Nanobody mutations against a plasmid stabilization protein

The target was a plasmid stabilization protein from unclassified Ignavibacteria.

Target sequence: MKVELRKSAIKDLEKIHPSIKQRIVLALFSLENFPNVPNLKRLVNFDYAYRMRVGDYRILFDNMDNTIFVARIINRKDSYKKK

Starting nanobody, numbered sequentially rather than by an antibody scheme: QVQLVESGGGLVQAGDSLRLSCAASGRTYSIYLTGWFRQALGKEREFVAVIDWLGVLTYYTDSVKGRFTISRDNAKNTVYLQMNSLKPEDTAVYYCARQNGPRLLRAFSASNYDYWGQGTQVTVSS

Folding the sequences together gives this model.
Amino acid sequence: MKVELRKSAIKDLEKIHPSIKQRIVLALFSLENFPNVPNLKRLVNFDYAYRMRVGDYRILFDNMDNTIFVARIINRKDSYKKK
Amino acid sequence: QVQLVESGGGLVQAGDSLRLSCAASGRTYSIYLTGWFRQALGKEREFVAVIDWLGVLTYYTDSVKGRFTISRDNAKNTVYLQMNSLKPEDTAVYYCARQNGPRLLRAFSASNYDYWGQGTQVTVSS
């Protein structure tokens, strides 16, 4: 399973505090095992098909043709801005 | 695709330092690992160190811990290997390699890397 970051997700990562960034990077590597990953939720009526929770953060992504496209990595408090 | 070019090798005395550089050309949005491997004469290529694309995760083989430091400069798309307190047994051709995709549990085996540089010789005399 290949994992790609969209530019928006790259920018999201730049803003994340170092104390949580390692957990997020490990979670991104765990997507090799998709769909067998912890804290996964399938989204309905959303711009993205899946959400994976990492602490207070949500990794929002799609899966197409054996590639995961990570769109956003956002704090739970900011998830109301996703559309 | 990605092209990797190593530099910074040379002949030094035991106890000296060297910094190797691995410059990458090409752009990718994939998560990836960059590793350093070395091959001494008559031996198989062995793992030295690895770093992720953000520089958050690093791992080292036991024989270089405390002496070698892997780092990256994302603005220059370059990975470094700072080698301090060099020993004659560090003599080898050093290769940088890149593994695209999330293969963290397989980071220590050369067979799991997709792109390789040409290598740079490091020779440490006693």

All structures and binding outcomes here are computed predictions, not assay results.

1. The first candidate combined Y29V and V56L. Binder Y29, in CDR1, made a backbone hydrogen bond with target L5 and lay against K7 and I10, while V56, in CDR2, touched the target helix at K21, Q22 and V25. The variant was expected to bind far more weakly than the starting design and was dropped. It could not be placed reliably on the target, so neither mutation could be singled out.

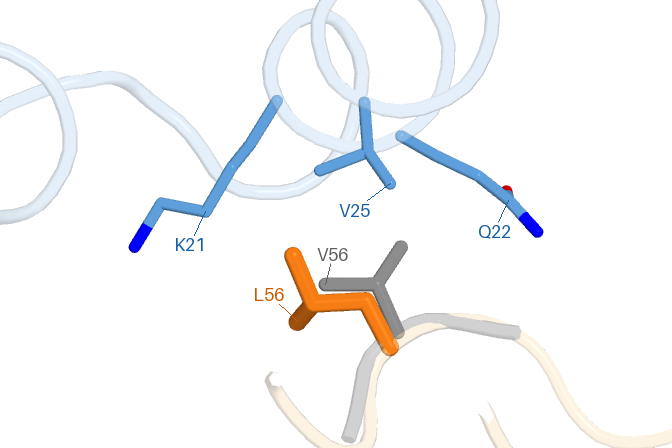
V56L beside target K21, Q22 and V25, with the old side chain gray, the new one orange and target residues blue. In every panel, a dashed line is a polar contact in that particular model; some don't hold up in repeat predictions, and the text doesn't count them.

2. Y32V shortened a CDR1 residue that only grazed target F29. The mutation was predicted to enhance affinity, and this candidate became the best design so far. The valine also made little contact. Elsewhere, binder S30 gained a hydrogen bond to target E4, and binder R103 lost its backbone hydrogen bond to target E32. The benefit may have been indirect, through the way the loop settled.

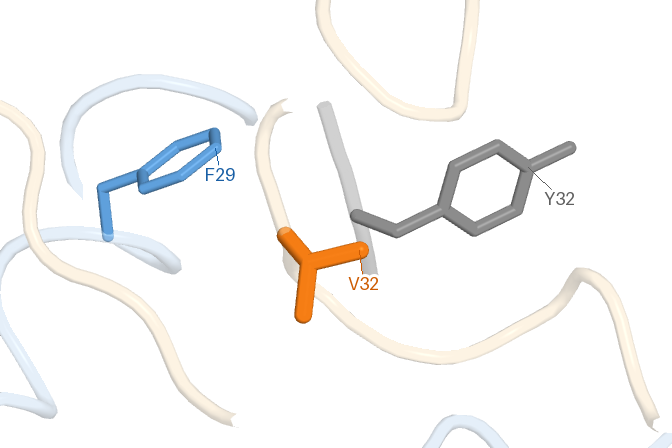
Y32V beside target F29.

3. P102S replaced a CDR3 proline that rested on target V3, F29 and E32. The variant was predicted to associate less readily than the best design so far, and proline stayed. Serine touched target V3 and formed a hydrogen bond to its backbone, but gave up F29 and E32. The new bond apparently did not repay the lost packing of the ring.

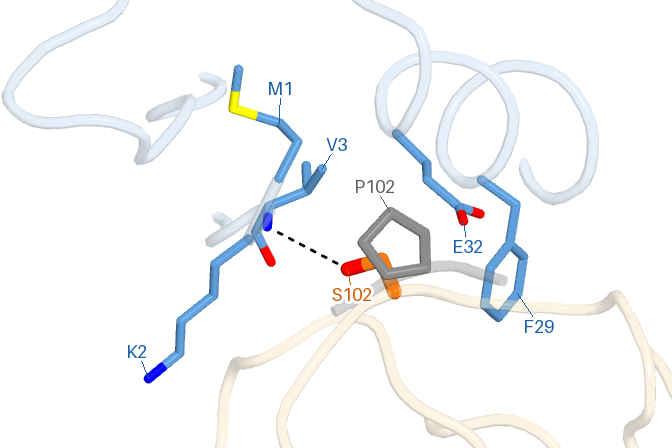
P102S with target M1, K2, V3, F29 and E32.

4. I31F altered a CDR1 residue that paired with the backbone of target V3 and nestled among V3, L5, L28 and F29. Following this mutation, the modelled complex showed impaired binding, so isoleucine was retained. Phenylalanine kept the backbone bond but exchanged target L5 for V25, and contacts shifted at binder S30, W53, L54 and P102. The ring probably fitted the hollow less well and disturbed its neighbours.

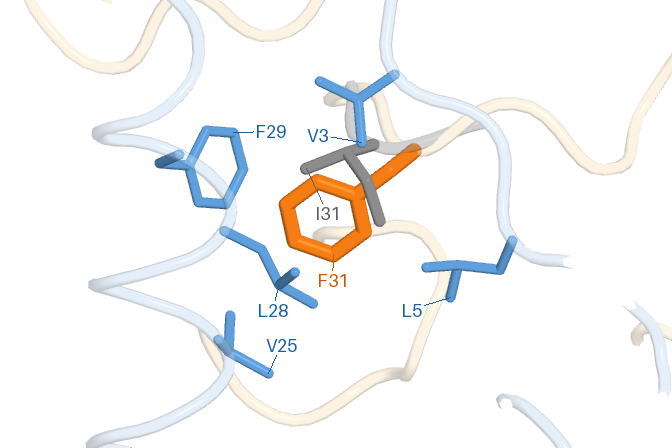
I31F among target V3, L5, V25, L28 and F29.

5. Y29I and L57I came together. Binder Y29 bonded to the backbone of target L5 and touched I10, while L57, in CDR2, spanned target Q22, V25, L26 and F29. Next to the best design so far, the variant was predicted to bind worse and was set aside. I29 kept the tyrosine's contacts and added packing against target L5, but I57 lost Q22 and F29, and the bond from binder S30 to target E4 disappeared. These losses may have mattered, although neither mutation was isolated.

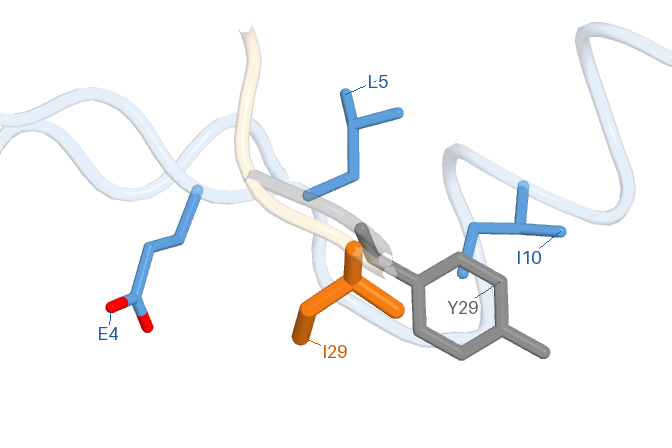
Y29I beside target E4, L5 and I10.

6. The next candidate carried L54F and L105G. Binder L54, in CDR2, only brushed target K21 and V25, and L105, in CDR3, had no lasting target contact. The variant was expected to bind more tightly than the best design so far, and both mutations were carried forward. F54 lay against target L5, I10 and L13, while G105 made no steady contact. Binder W53 lost target L5 and F29, and binder S30 lost its bond to E4. Fuller coverage of a hydrophobic patch by the phenyl ring was a plausible explanation, but the glycine may also have contributed.

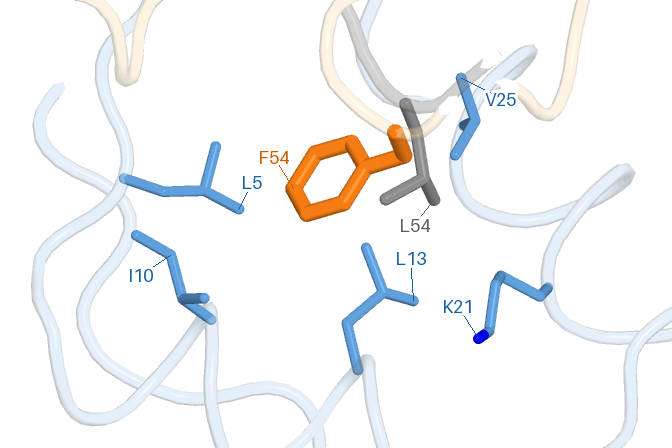
L54F among target L5, I10, L13, K21 and V25.

7. L57I was then tried alone, at a leucine now touching target V25, L26 and F29. It was predicted to leave affinity about the same and was not adopted. Isoleucine reached the same residues, and binder V56 gained a backbone hydrogen bond to target Q22. In this background, either isomer seemed able to cover the helix face.

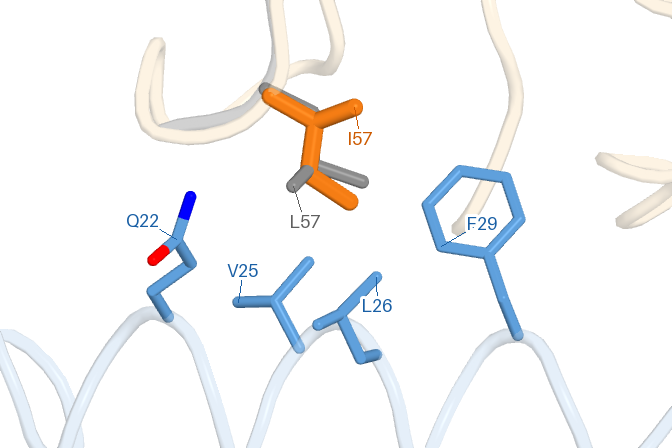
L57I against target Q22, V25, L26 and F29.

8. I31W put tryptophan in place of the isoleucine seated among target V3, L5, L28 and F29. The variant was predicted to associate far less readily than the best design so far and was discarded. No dependable bound structure emerged. Together with I31F, the result suggested a hollow too confined for an aromatic ring.

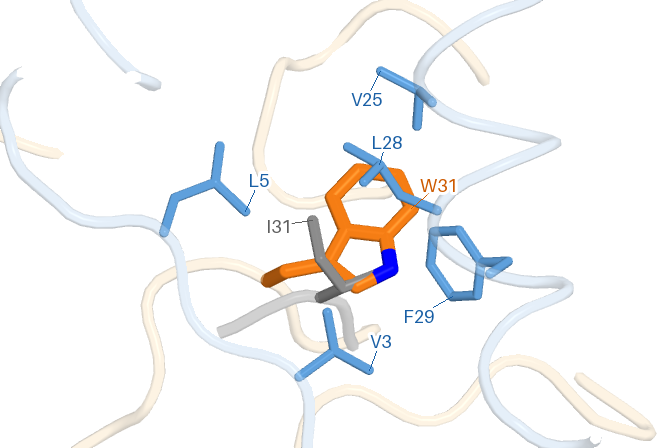
I31W laid onto the earlier design's pose, with target V3, L5, V25, L28 and F29.

9. Y29I returned, paired with S109T. Binder Y29 still bonded to the backbone of target L5 and touched I10, whereas S109, in CDR3, had no stable contact. Following these mutations, computed binding was essentially unchanged, and neither was kept. I29 preserved both interactions, T109 stayed uninvolved, and binder T28 came against target E4. The aromatic ring at binder position 29 thus appeared dispensable.

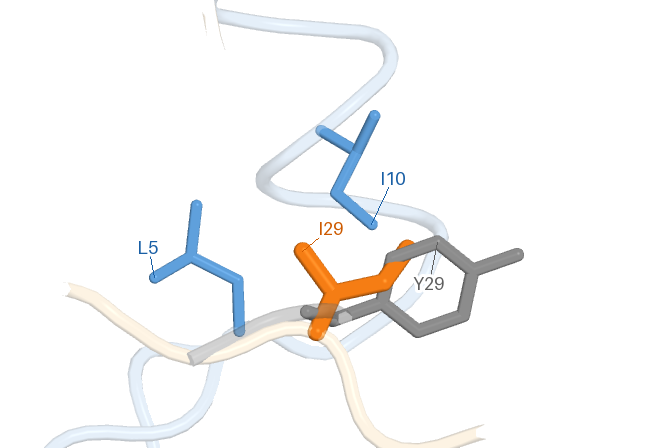
Y29I beside target L5 and I10.

10. Y29V was combined with R106N. The tyrosine engaged target L5 and I10 as before, and R106, in CDR3, had no persistent partner on the target. Next to the best design so far, this candidate was predicted to bind better, and it took that design's place. V29 kept the backbone bond and the I10 contact, N106 remained unengaged, and binder T28 again met target E4. These contacts resembled those of candidate 9, so they neither explained the gain nor assigned it to one mutation. The tolerance of valine did cast suspicion on V56L in candidate 1, although the background differed.

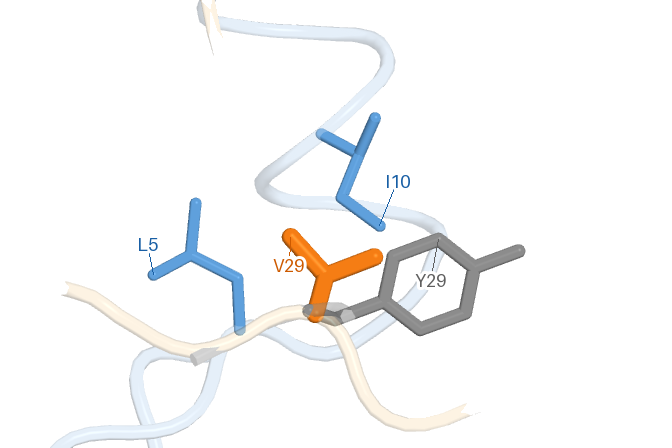
Y29V beside target L5 and I10.

11. P102S was tried again in the updated design, where the proline still rested on target V3, F29 and E32. The variant was expected to bind far more weakly than the best design so far and was rejected. This time serine touched only F29 and made no hydrogen bond to the target. Both attempts suggested that the proline's nonpolar ring, and perhaps its stiffening of CDR3, supported the interface.

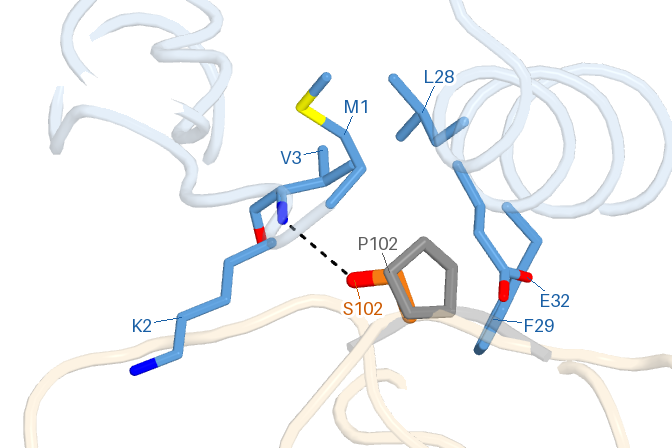
P102S with target M1, K2, V3, L28, F29 and E32.

12. I31V trimmed one carbon from the side chain lodged among target V3, L5, L28 and F29. The mutation was predicted to reduce affinity, and isoleucine stayed. Valine held the backbone bond to V3 and most of the packing but no longer reached L5. Since larger residues had also fared worse, the site seemed closely matched to isoleucine.

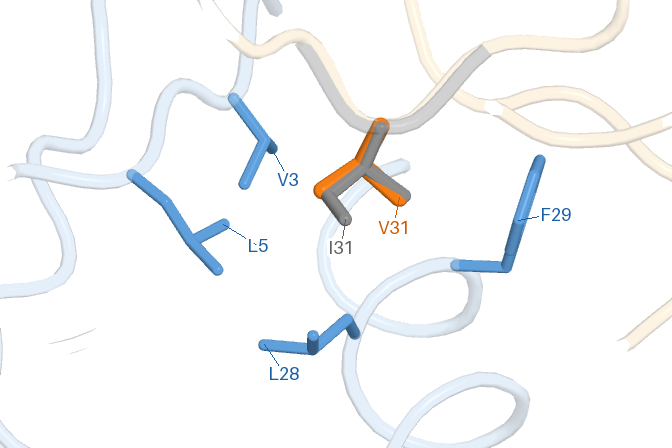
I31V among target V3, L5, L28 and F29.

13. V29P was paired with L57F. Binder V29 bonded to the backbone of target L5 and touched I10, and L57 covered target Q22, V25, L26 and F29. The variant was predicted to associate far less readily than the best design so far and was dropped. F57 retained the leucine's partners, but P29 lost both interactions and only skimmed target V3 and E4. Proline lacks an amide hydrogen and restricts the backbone, so broken pairing with the target strand was the likelier cause, though a cost from L57F remained possible.

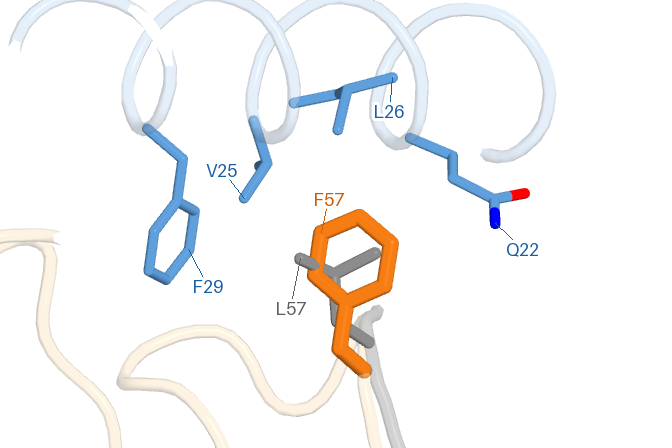
L57F against target Q22, V25, L26 and F29.

14. V29I and L57T changed the same binder residues, the first engaging target L5 and I10 and the second Q22, V25, L26 and F29. Following these mutations, predicted binding was severely impaired, and neither was adopted. The modelled complex was too uncertain to assign contacts. Because isoleucine at position 29 had been tolerated in candidate 9, the small, polar threonine on a largely hydrophobic surface was the stronger suspect.

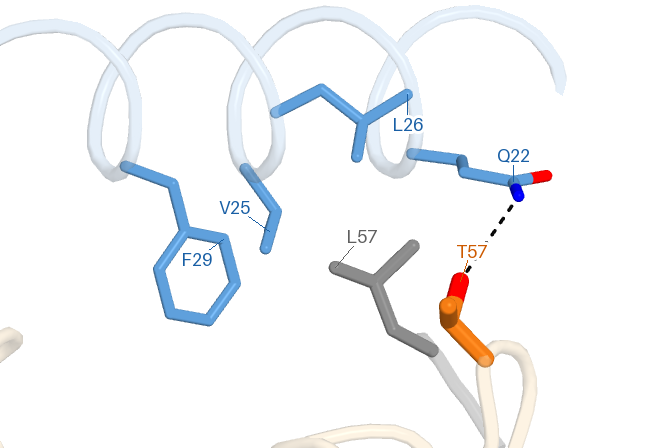
L57T with target Q22, V25, L26 and F29.

15. F54W and V56I enlarged two CDR2 residues. Binder F54 now touched target L5, L13 and V25, and V56 touched target K21, Q22 and V25. Next to the best design so far, the variant was predicted to bind far worse and was set aside. Both new side chains lost V25 while keeping their other partners. The added bulk may have kept the loop from seating on the helix, but the share of each mutation was unknown.

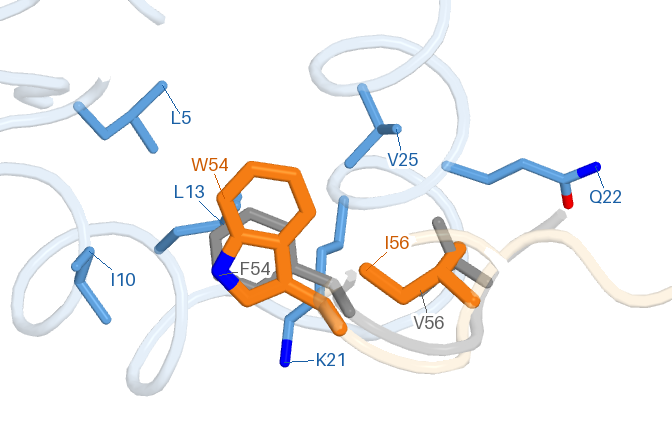
F54W and V56I with target L5, I10, L13, K21, Q22 and V25.

16. I31Y and F54H were introduced together. Binder I31 contacted target V3, L5, L28 and F29, and F54 contacted target L5, L13 and V25. The variant was expected to bind far more weakly than the best design so far and was discarded. Its position on the target could not be established. Both mutations brought polar groups to hydrophobic sites, and tyrosine added aromatic bulk at position 31, so either could have been responsible.

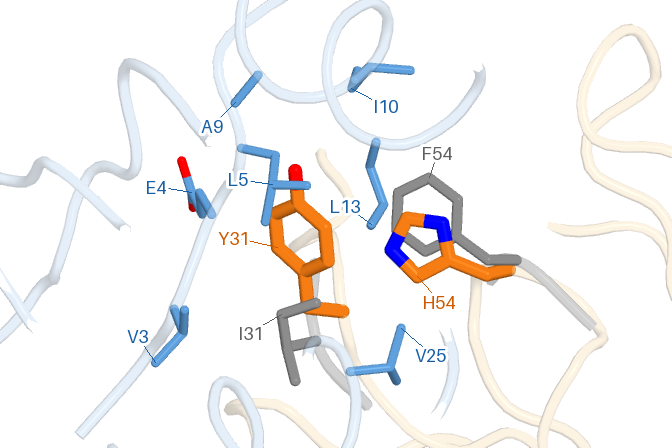
I31Y and F54H laid onto the earlier design's pose, near target V3, L5, I10, L13 and V25.

17. T28N was combined with F54A. Binder T28, in CDR1, leaned on target E4, and F54 covered target L5, L13 and V25. The pair was predicted to reduce affinity greatly and was not kept. No trustworthy bound arrangement was found. Alanine probably left the hydrophobic patch uncovered, although the effect of T28N could not be separated.

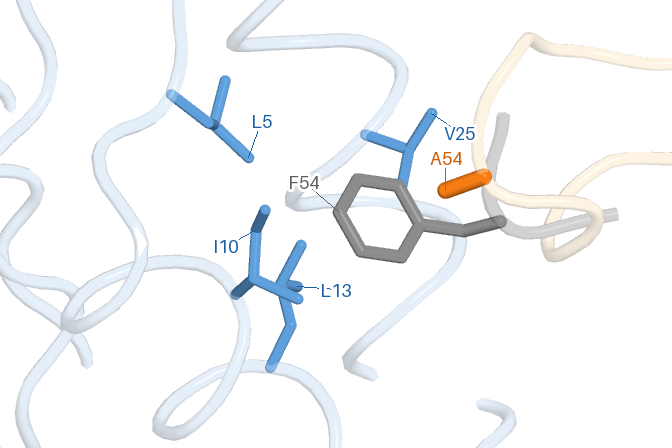
F54A with target L5, I10, L13 and V25.

The best design overall was candidate 10, carrying Y29V, Y32V, L54F, L105G and R106N. It was predicted to bind far better than the starting nanobody, and its interface was modelled with confidence.

Final sequence: QVQLVESGGGLVQAGDSLRLSCAASGRTVSIVLTGWFRQALGKEREFVAVIDWFGVLTYYTDSVKGRFTISRDNAKNTVYLQMNSLKPEDTAVYYCARQNGPRLGNAFSASNYDYWGQGTQVTVSS

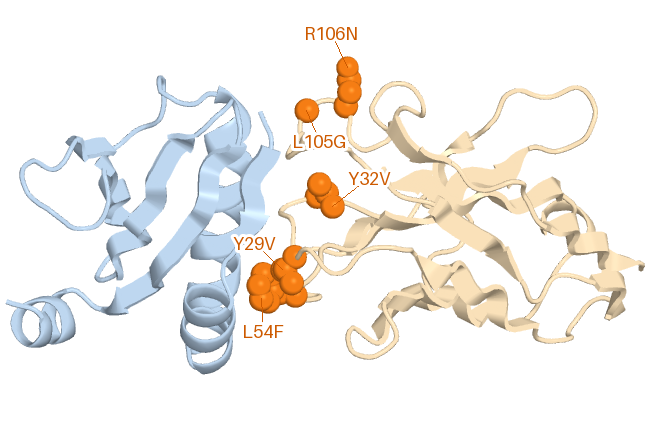
The whole final complex, with the target pale blue, the binder pale orange and side chains that differ from the start as orange spheres.

The predictions favored a binder that paired its backbone with the target strand at V3 and L5 and covered the adjoining hydrophobic helix surfaces with closely fitted side chains. Binder positions 29 and 31 supplied the pairing. Position 29 could accommodate tyrosine, isoleucine or valine, whereas position 31 preferred isoleucine to both valine and aromatic residues.

In CDR2, the favored set was phenylalanine at 54 against target L5, L13 and V25, valine at 56 against K21, Q22 and V25, and leucine at 57 along the same helix, with isoleucine an equal substitute when tried alone. In CDR3, proline at 102 bridged target V3, F29 and E32, and binder L33, D52 and L104 helped surround F29. Away from the main contacts, valine was favored at binder position 32, while G105 and N106 accompanied gains without being tested alone.

The predictions argued against resizing binder I31 or replacing P102 with serine. On the weaker evidence of paired mutations, they also argued against proline at 29, threonine at 57, alanine or histidine at 54, and further bulk at 54 and 56.